Biochemist: What is the target, and where does the binder sit?

Structural biologist: It is a divalent cation tolerance protein from Streptomycetaceae, possibly just one domain of it. The binder, an antibody Fv, covers two helical stretches and nearby loops. Models supply every structure and outcome here, and nothing has been measured.

Biochemist: The target sequence is: MSDEARILTVLTTTDDEAKARELAAGAIRQRVAACAQISAPVTSVYRWEGEVQSDPEWQVLFKTGEARYDDLEAYIRQAHDYDVPEIIATRVVRGGADYLAWVVEETSAPGT

The starting Fv is: VH: EVQLVESGGGLVQPGGSLRLSCAASGFTFSDYAMHWVRQAPGKGLEWVAATSTEFDKTTYADSVKGRFTISADTSKNTAYLQMNSLRAEDTAVYYCARSFFFTLPNFDYWGQGTLVTVSS VL: DIQMTQSPSSLSASVGDRVTITCRASQSVRKAVAWYQQKPGKAPKLLIYSSTTLQSGVPSRFSGSRSGTDFTLTISSLQPEDFATYYCQQYRSGTTFGQGTKVEIK

The predicted pose of the binder on its target:
């Protein structure tokens, strides 16, 4: 068990379910995340260009090793069409040891 | 390195059929969406069709729906365009191109194209 | 469908000139615009994606910018190899190309 492995959850949103699915699948294939969860549609309320907006969005929550954060962020930016995409990370302060180890393994280069 | 090689172009009569192939190498084929983009002589670029094997999805330009079928064979790293009921306005150089994303496609690599001429 | 209106349709310039090509989207495409260079008899080559991001291997004299639905490709100092036709592309909803801008030697 790695006591020094730090895990992040990374949240982003997109305006289309097919975009969310493609974003999630690609991150797993690229091994920049171990897991991605796609929400049911949410209603996002925010101010943009002086106007209050209310739009449906899909959240995508990634689990990844902290060492992969920059690669994951670059991947998300490449996949996003938003001017200012939501990309925020939260540290996992505690978790099930087997699960955290699995996240590290799946975000490592094969054969390490 | 990354290569896309089109083949199967030629002269065909109106109402005829033709099948184009795009042989891919130098990348993991199933990670990319494959596209056909055409250019009539002296004209601009027109997107034709796309396929994603990962998501089992295809999309078509309205001008070719019902006449053209895009497909891919991941075991051969090859995309295809079956063109039926060809018309004179389908005369173009047909390029194969790839995009990393199917839903937000920009084309980082293109083949050199294959000429399709539809003429009596 | 989202139309991309490109201007000018052609321009003449000298080596060393600053060249600006514009493309206007008929509705919002956010940042989902790419720019391509095409030389006669050759396939297009990707220069810029996401409006402003330079593709790997493309010289830094190329840049992209955006203001609302107006997109601009700039060549800061035109080189002999830059005489070509340039296309913009939106890829937010389906995909459509501008009609092209031919850059010719003066």
């Amino acid at each position: 068990m790695s006591d020094e492995a730090r895990i992040l959850t990374v949240l982003t949103t997109t305006d289309d379910e097919a975009k969310a699915r493609e974003l999630a699948a690609g991150a797993i294939r690229q091994r920049v995340a171990a897991c991605a969860q796609i929400s049911a549609p949410v209603t996002s309320v925010y101010r943009w260009e002086g106007e209050v907006q209310s739009d449906p969005e899909w959240q995508v929550l990634f689990k990844t090793g902290e060492a992969r954060y920059d690669d994951l962020e670059a991947y998300i930016r490449q996949a996003h069409d938003y001017d200012v995409p939501e990309i925020i990370a939260t540290r996992v302060v505690r978790g099930g040891a087997d699960y955290l180890a699995w996240v590290v393994e799946e975000t490592s280069a094969p054969g390490t | 390195e990354v290569q896309l090689v089109e083949s199967g172009g030629g002269l065909v009569q109106p109402g005829g059929s033709l099948r184009l192939s795009c042989a891919a190498s130098g990348f993991t084929f199933s990670d990319y969406a494959m596209h056909w983009v055409r250019q009539a002589p002296g004209k601009g670029l027109e997107w034709v069709a796309a396929t994603s094997t990962e998501f089992d999805k295809t999309t078509y330009a309205d001008s070719v729906k019902g006449r053209f079928t895009i497909s891919a064979d991941t075991s051969k790293n090859t995309a295809y365009l079956q063109m039926n009921s060809l018309r004179a306005e389908d005369t173009a150089v047909y390029y194969c191109a790839r995009s990393f994303f199917f839903t937000l496609p920009n084309f980082d690599y293109w083949g050199q194209g294959t000429l399709v001429t539809v003429s009596s | 469908d989202i139309q991309m209106t490109q201007s000018p349709s052609s321009l003449s310039a000298s080596v060393g000139d600053r060249v600006t090509i514009t493309c206007r989207a008929s509705q919002s495409v956010r940042k989902a615009v790419a720019w391509y260079q095409q030389k006669p008899g050759k396939a297009p080559k990707l220069l810029i994606y996401s409006s402003t991001t330079l593709q790997s291997g493309v010289p830094s004299r190329f840049s992209g910018s955006r203001s609302g639905t107006d997109f601009t490709l700039t060549i800061s100092s035109l080189q002999p190899e830059d005489f070509a036709t340039y296309y913009c592309q939106q890829y937010r909803s389906g995909t459509t190309f501008g009609q092209g801008t031919k850059v010719e030697i003066k």

Structural biologist: Numbering runs sequentially along each chain. Antibody residues carry VH or VL, and unlabelled ones belong to the target. Each variant is compared with the parent, the best design so far.

Biochemist: Take VH Phe101Trp with VH Phe102Asn, both in CDR-H3. VH Phe101 rests against Glu22, Tyr75 and Ala79, while VH Phe102 hydrogen-bonds to Glu22 through its backbone.

Structural biologist: The pair is a large predicted loss, with no reliable placement on the target. Tryptophan may be too bulky there, but either mutation could be responsible.

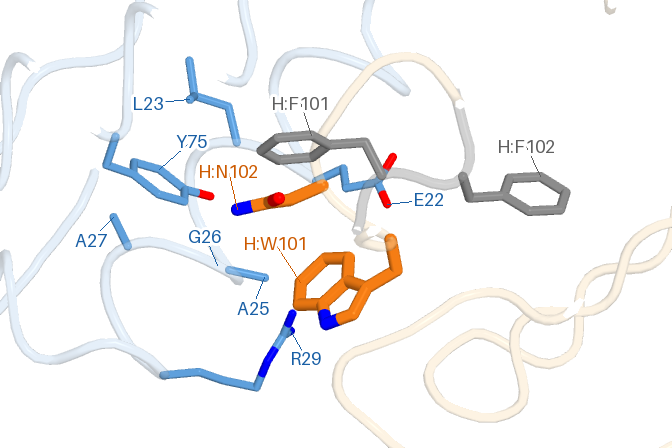
VH Phe101Trp and VH Phe102Asn, overlaid on the parent's pose near Glu22 and Tyr75, with old side chains gray, new ones orange and target residues blue. Dashes in these pictures mark polar contacts in a single prediction; the text goes by what most predictions agree on, which may be fewer bonds.

Biochemist: What about VH Leu104Ile? That CDR-H3 leucine touches Lys19, His80 and Asp81.

Structural biologist: It is predicted to be harmful. Isoleucine gives up all three partners and meets only Ala79. Branching nearer the backbone probably denies it leucine's reach.

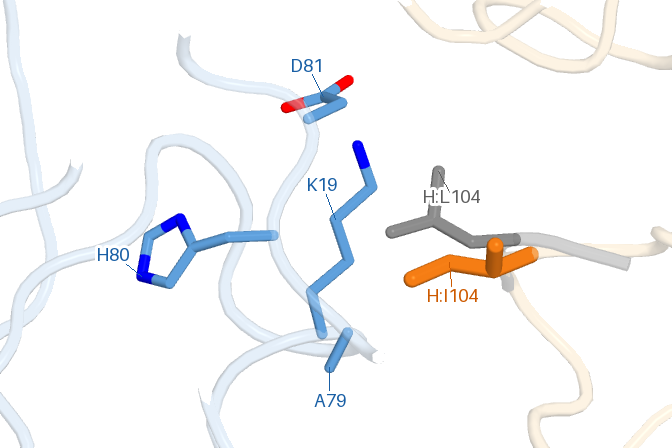
VH Leu104Ile with Lys19, Ala79, His80 and Asp81.

Biochemist: Suppose VH Phe101Ile replaces the ring against Glu22, Tyr75 and Ala79, together with VL Arg92Leu. That CDR-L3 arginine forms a salt bridge with Asp15 but lies near the like-charged Lys19.

Structural biologist: The predicted loss is large, and no dependable pose emerges. A ring and a charge disappear together, so their costs can't be separated.

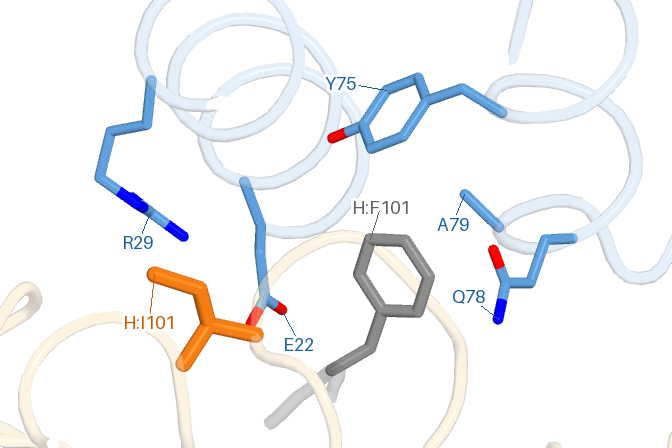
VH Phe101Ile, overlaid on the parent's pose near Glu22, Tyr75 and Ala79.

Biochemist: In CDR-H2, VH Phe55 lies against Arg21 and Glu22. How does VH Phe55Met fare?

Structural biologist: It is predicted to be harmless, though no improvement, so the parent stays. Methionine keeps only Glu22, while VH Leu104 picks up Ala79, which may compensate.

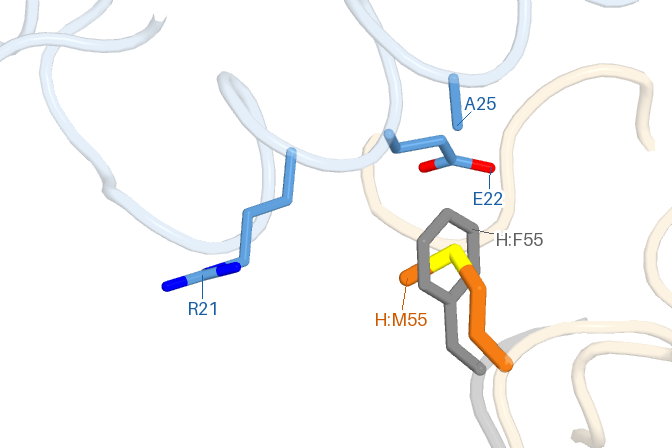
VH Phe55Met with Arg21, Glu22 and Ala25.

Biochemist: And VH Asp31Trp, in CDR-H1? The aspartate both touches Arg29 and forms a salt bridge with it.

Structural biologist: That is a predicted gain, and it becomes the parent. The salt bridge goes, but tryptophan still lies against Arg29. A broad aromatic face suits arginine's flat, charged end, and may be worth more than an exposed ion pair.

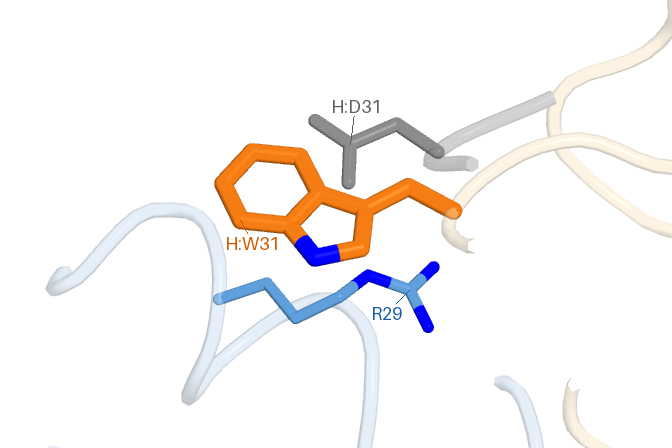
VH Asp31Trp with Arg29.

Biochemist: On that parent, combine VH Phe55Met with VH Phe102Ser. The first ring touches Arg21 and Glu22, and the second residue has the backbone bond to Glu22.

Structural biologist: Together they are predicted to be harmful. Methionine again touches only Glu22. Serine keeps the backbone bond and adds another hydrogen bond to Glu22, which apparently isn't enough to offset the costs.

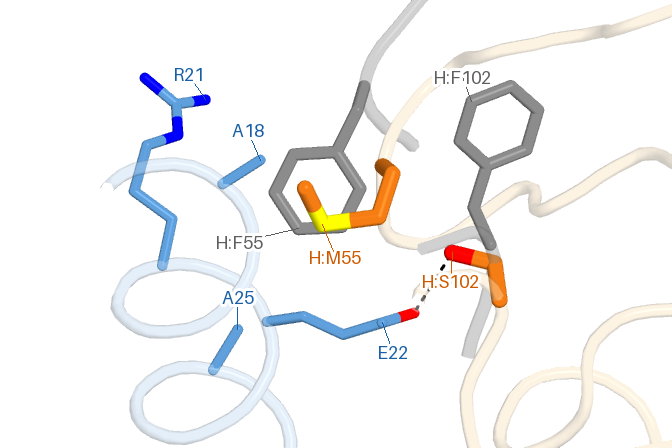
VH Phe55Met and VH Phe102Ser with Ala18, Arg21, Glu22 and Ala25.

Biochemist: Then what does VH Phe55Met do alone, removing the ring from Arg21 and Glu22 now that VH Trp31 is present?

Structural biologist: This time it gives a predicted loss. Methionine finds no lasting contact, and VH Phe100 loses Gly26, although VH Trp31, VH Phe101 and VH Leu104 each gain a neighbor. The loops seem to settle differently, so a mutation tolerated in one parent can cost in another.

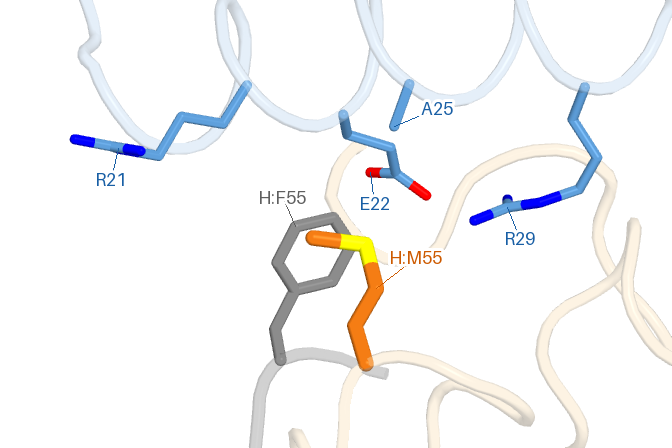
VH Phe55Met with Arg21, Glu22, Ala25 and Arg29.

Biochemist: Consider VH Phe55Met with VH Phe101His, changing both the ring on Arg21 and Glu22 and the one on Glu22, Tyr75 and Ala79.

Structural biologist: A large predicted loss follows. Methionine only grazes Glu22. Histidine touches Glu22 and Ala79, and hydrogen-bonds to Tyr75 and the Glu22 backbone. Weakening two hydrophobic contacts around Glu22 at once may be too much, but histidine's own effect isn't isolated.

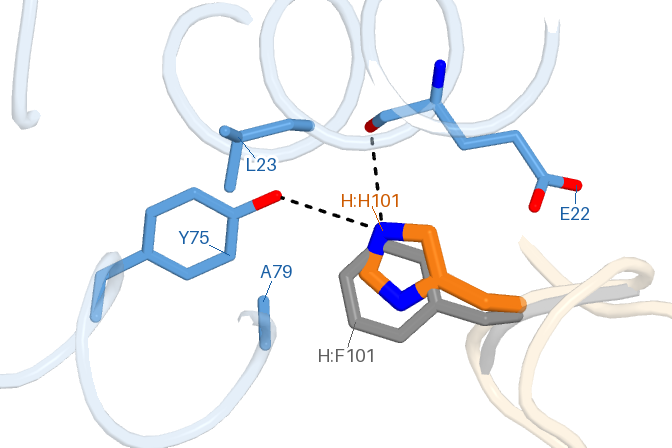
VH Phe101His with Glu22, Leu23, Tyr75 and Ala79.

Biochemist: What of VH Phe101Asp plus VL Arg30Ala? Besides the ring on Glu22, Tyr75 and Ala79, this changes a CDR-L1 arginine that pairs with Asp15 and Asp81, touches Tyr82 and sits near Lys19.

Structural biologist: It is predicted to be very harmful, and the Fv has no convincing position. Aspartate would put negative charge beside Glu22, and alanine can't make the salt bridges. Either could explain it.

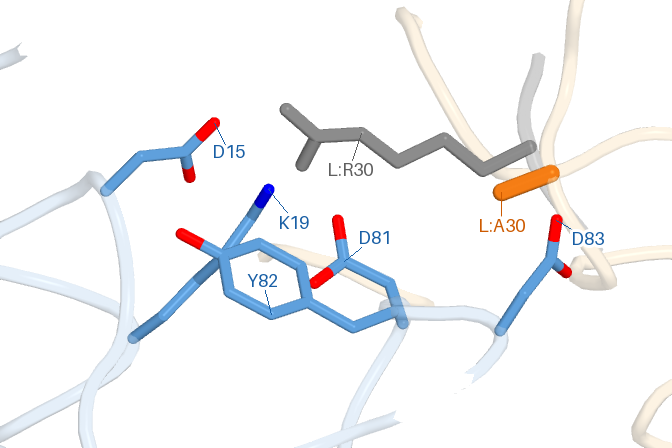
VL Arg30Ala with Asp15, Lys19, Asp81, Tyr82 and Asp83.

Biochemist: How about VH Phe55Trp with VL Tyr49Phe? The phenylalanine touches Arg21 and Glu22, and the framework tyrosine touches Gln78.

Structural biologist: The pair is predicted to be helpful, and both are carried forward. Tryptophan keeps both partners, reaches Ala25 and hydrogen-bonds to Glu22. VL Phe49 stays on Gln78, joined by VL Thr53. The larger ring with its NH donor is a plausible cause, but neither mutation appears alone.

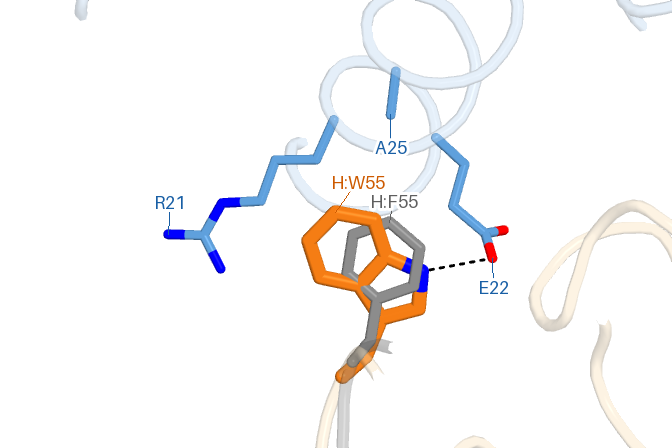
VH Phe55Trp with Arg21, Glu22 and Ala25.

Biochemist: Now take VL Arg30Gly with VL Phe49Met. The arginine bridges Asp15 and Asp81 and touches Tyr82, while the phenylalanine rests on Gln78.

Structural biologist: They bring a predicted loss. Methionine still touches Gln78, but glycine hardly meets Asp81. New hydrogen bonds from VL Lys31 and VL Ser50, and a salt bridge from VL Arg92, don't make up the difference. I suspect the missing arginine, though the methionine could contribute.

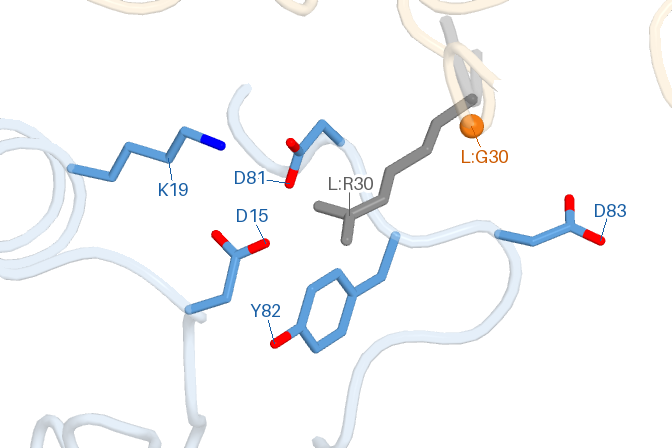
VL Arg30Gly with Asp15, Lys19, Asp81, Tyr82 and Asp83.

Biochemist: VL Ala32, also in CDR-L1, has no consistent contact with the target. What happens with VL Ala32Val?

Structural biologist: There is a predicted gain, making this the new parent. Valine reaches Asp81, although VL Lys31 loses its hydrogen bond to the Tyr82 backbone. The two extra methyl groups probably fill a small gap.

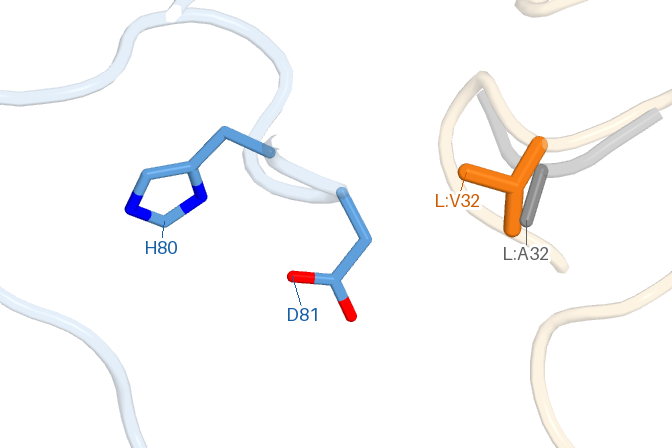
VL Ala32Val with His80 and Asp81.

Biochemist: And VH Phe101Val by itself, in place of the ring on Glu22, Tyr75 and Ala79?

Structural biologist: It is predicted to be severely harmful. Valine retains only Ala79, while VH Thr103 loses Lys19 and VL Thr53 loses Gln78. Being hydrophobic seems insufficient here, since a short side chain can't span the two helical stretches.

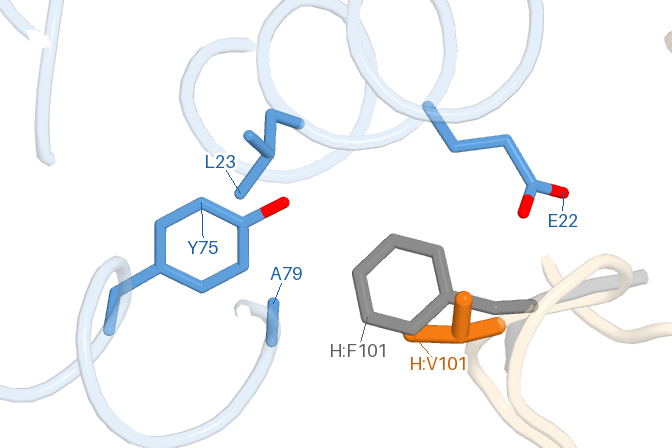
VH Phe101Val with Glu22, Leu23, Tyr75 and Ala79.

Biochemist: What about VH Glu54Leu with VL Arg30Lys? The CDR-H2 glutamate pairs with Arg29, and the arginine pairs with Asp15 and Asp81 while touching Tyr82.

Structural biologist: That variant is a predicted loss. Leucine merely brushes Arg29, and lysine touches Asp81 but makes neither salt bridge. VL Lys31 also loses a bond to the His80 backbone. Arginine's forked tip may matter beyond its charge, but both sites lose ion pairs, so the cause is uncertain.

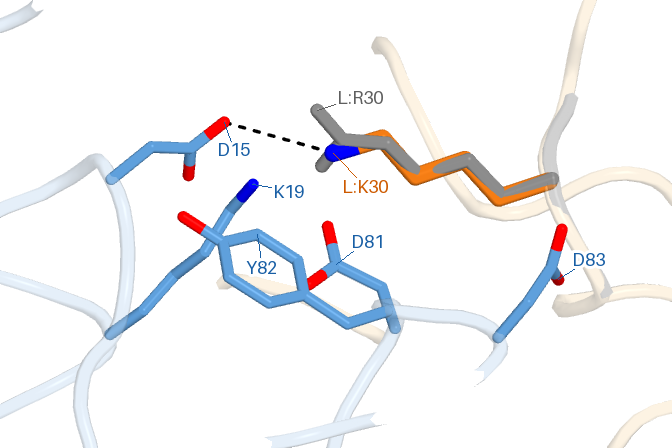
VL Arg30Lys with Asp15, Lys19, Asp81, Tyr82 and Asp83.

Biochemist: Consider VH Phe101Asn, putting a polar amide where the ring meets Glu22, Tyr75 and Ala79.

Structural biologist: The mutation is predicted to be harmful. Asparagine only skims Glu22 and Ala79, VH Trp55 loses its hydrogen bond to Glu22, and VL Thr53 leaves Gln78. It probably fills too little space. The contacts don't explain why it costs less than valine.

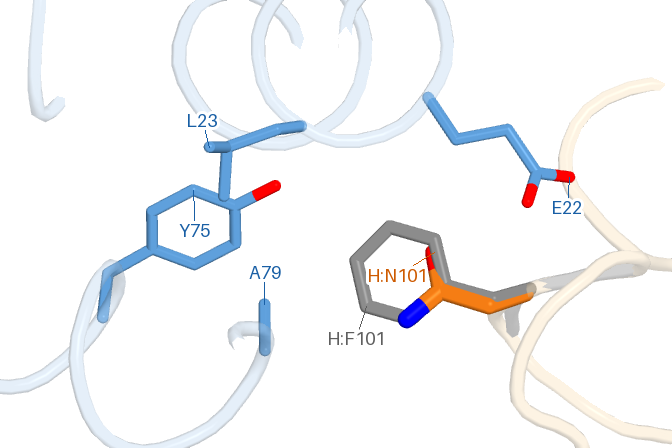
VH Phe101Asn with Glu22, Leu23, Tyr75 and Ala79.

Biochemist: And VH Phe101His with VH Phe102Ser? That changes the same ring, along with its neighbor whose backbone bonds to Glu22.

Structural biologist: The combination is predicted to be harmless, with no advantage, so the parent stays. Histidine touches Glu22 and Tyr75, hydrogen-bonding to the former's backbone and to the tyrosine. Serine keeps the backbone bond to Glu22 and adds another hydrogen bond. A flat ring near phenylalanine's size can apparently serve here, though histidine's different showing beside VH Met55 suggests that its surroundings matter.

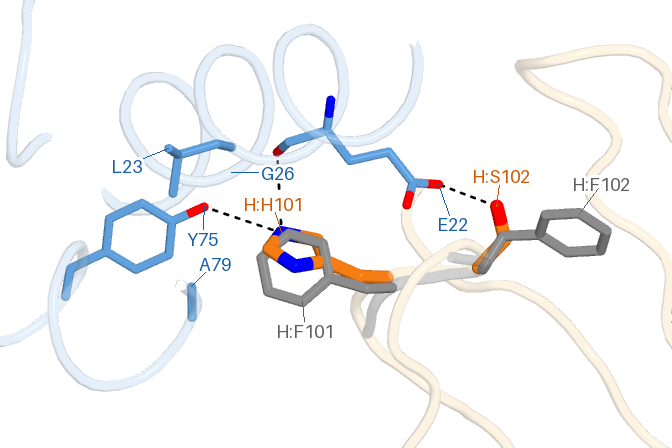
VH Phe101His and VH Phe102Ser with Glu22, Leu23, Gly26, Tyr75 and Ala79.

Biochemist: Which design comes out best overall?

Structural biologist: The one carrying VH Asp31Trp, VH Phe55Trp, VL Ala32Val and VL Tyr49Phe. It is a large predicted gain over the start, and its interface is modelled with confidence.

Its sequence is: VH: EVQLVESGGGLVQPGGSLRLSCAASGFTFSWYAMHWVRQAPGKGLEWVAATSTEWDKTTYADSVKGRFTISADTSKNTAYLQMNSLRAEDTAVYYCARSFFFTLPNFDYWGQGTLVTVSS VL: DIQMTQSPSSLSASVGDRVTITCRASQSVRKVVAWYQQKPGKAPKLLIFSSTTLQSGVPSRFSGSRSGTDFTLTISSLQPEDFATYYCQQYRSGTTFGQGTKVEIK

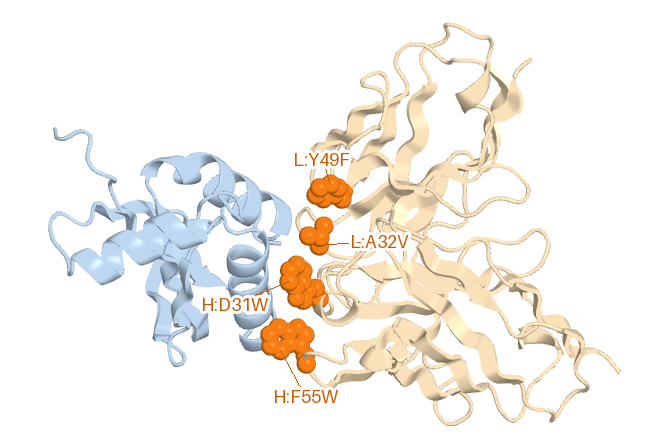
The whole final complex, with the target pale blue, the binder pale orange and side chains that differ from the start as orange spheres.

Biochemist: So what does this target want from a binder?

Structural biologist: The predictions favor a CDR-H3 built around Glu22. VH Phe101 spans Glu22, Tyr75 and Ala79, the backbones of VH Phe102 and VH Thr103 bond to Glu22, and VH Leu104 reaches Lys19 and Asp81. Beside it they favor broad aromatic faces, with VH Trp31 on Arg29 and VH Trp55 along Arg21, Glu22 and Ala25. VH Glu54 supplies an opposite charge for Arg29.

The acidic loops appear to suit positive partners, with VL Arg30 bridging Asp15 and Asp81, and VL Arg66 pairing with Asp83. Small, hydrophobic VL Val32 adds contact with Asp81, while VL Phe49 covers Gln78. The support for VH Trp55, VL Phe49, VH Glu54 and VL Arg30 comes from paired mutations, and VL Arg66 is never varied.

The predictions argue against small or branched side chains at VH 101, isoleucine at VH 104, methionine at VH 55 once VH Trp31 is present, and replacing VL Arg30. Nor do they reward every added hydrogen bond, so preserve the close packing first.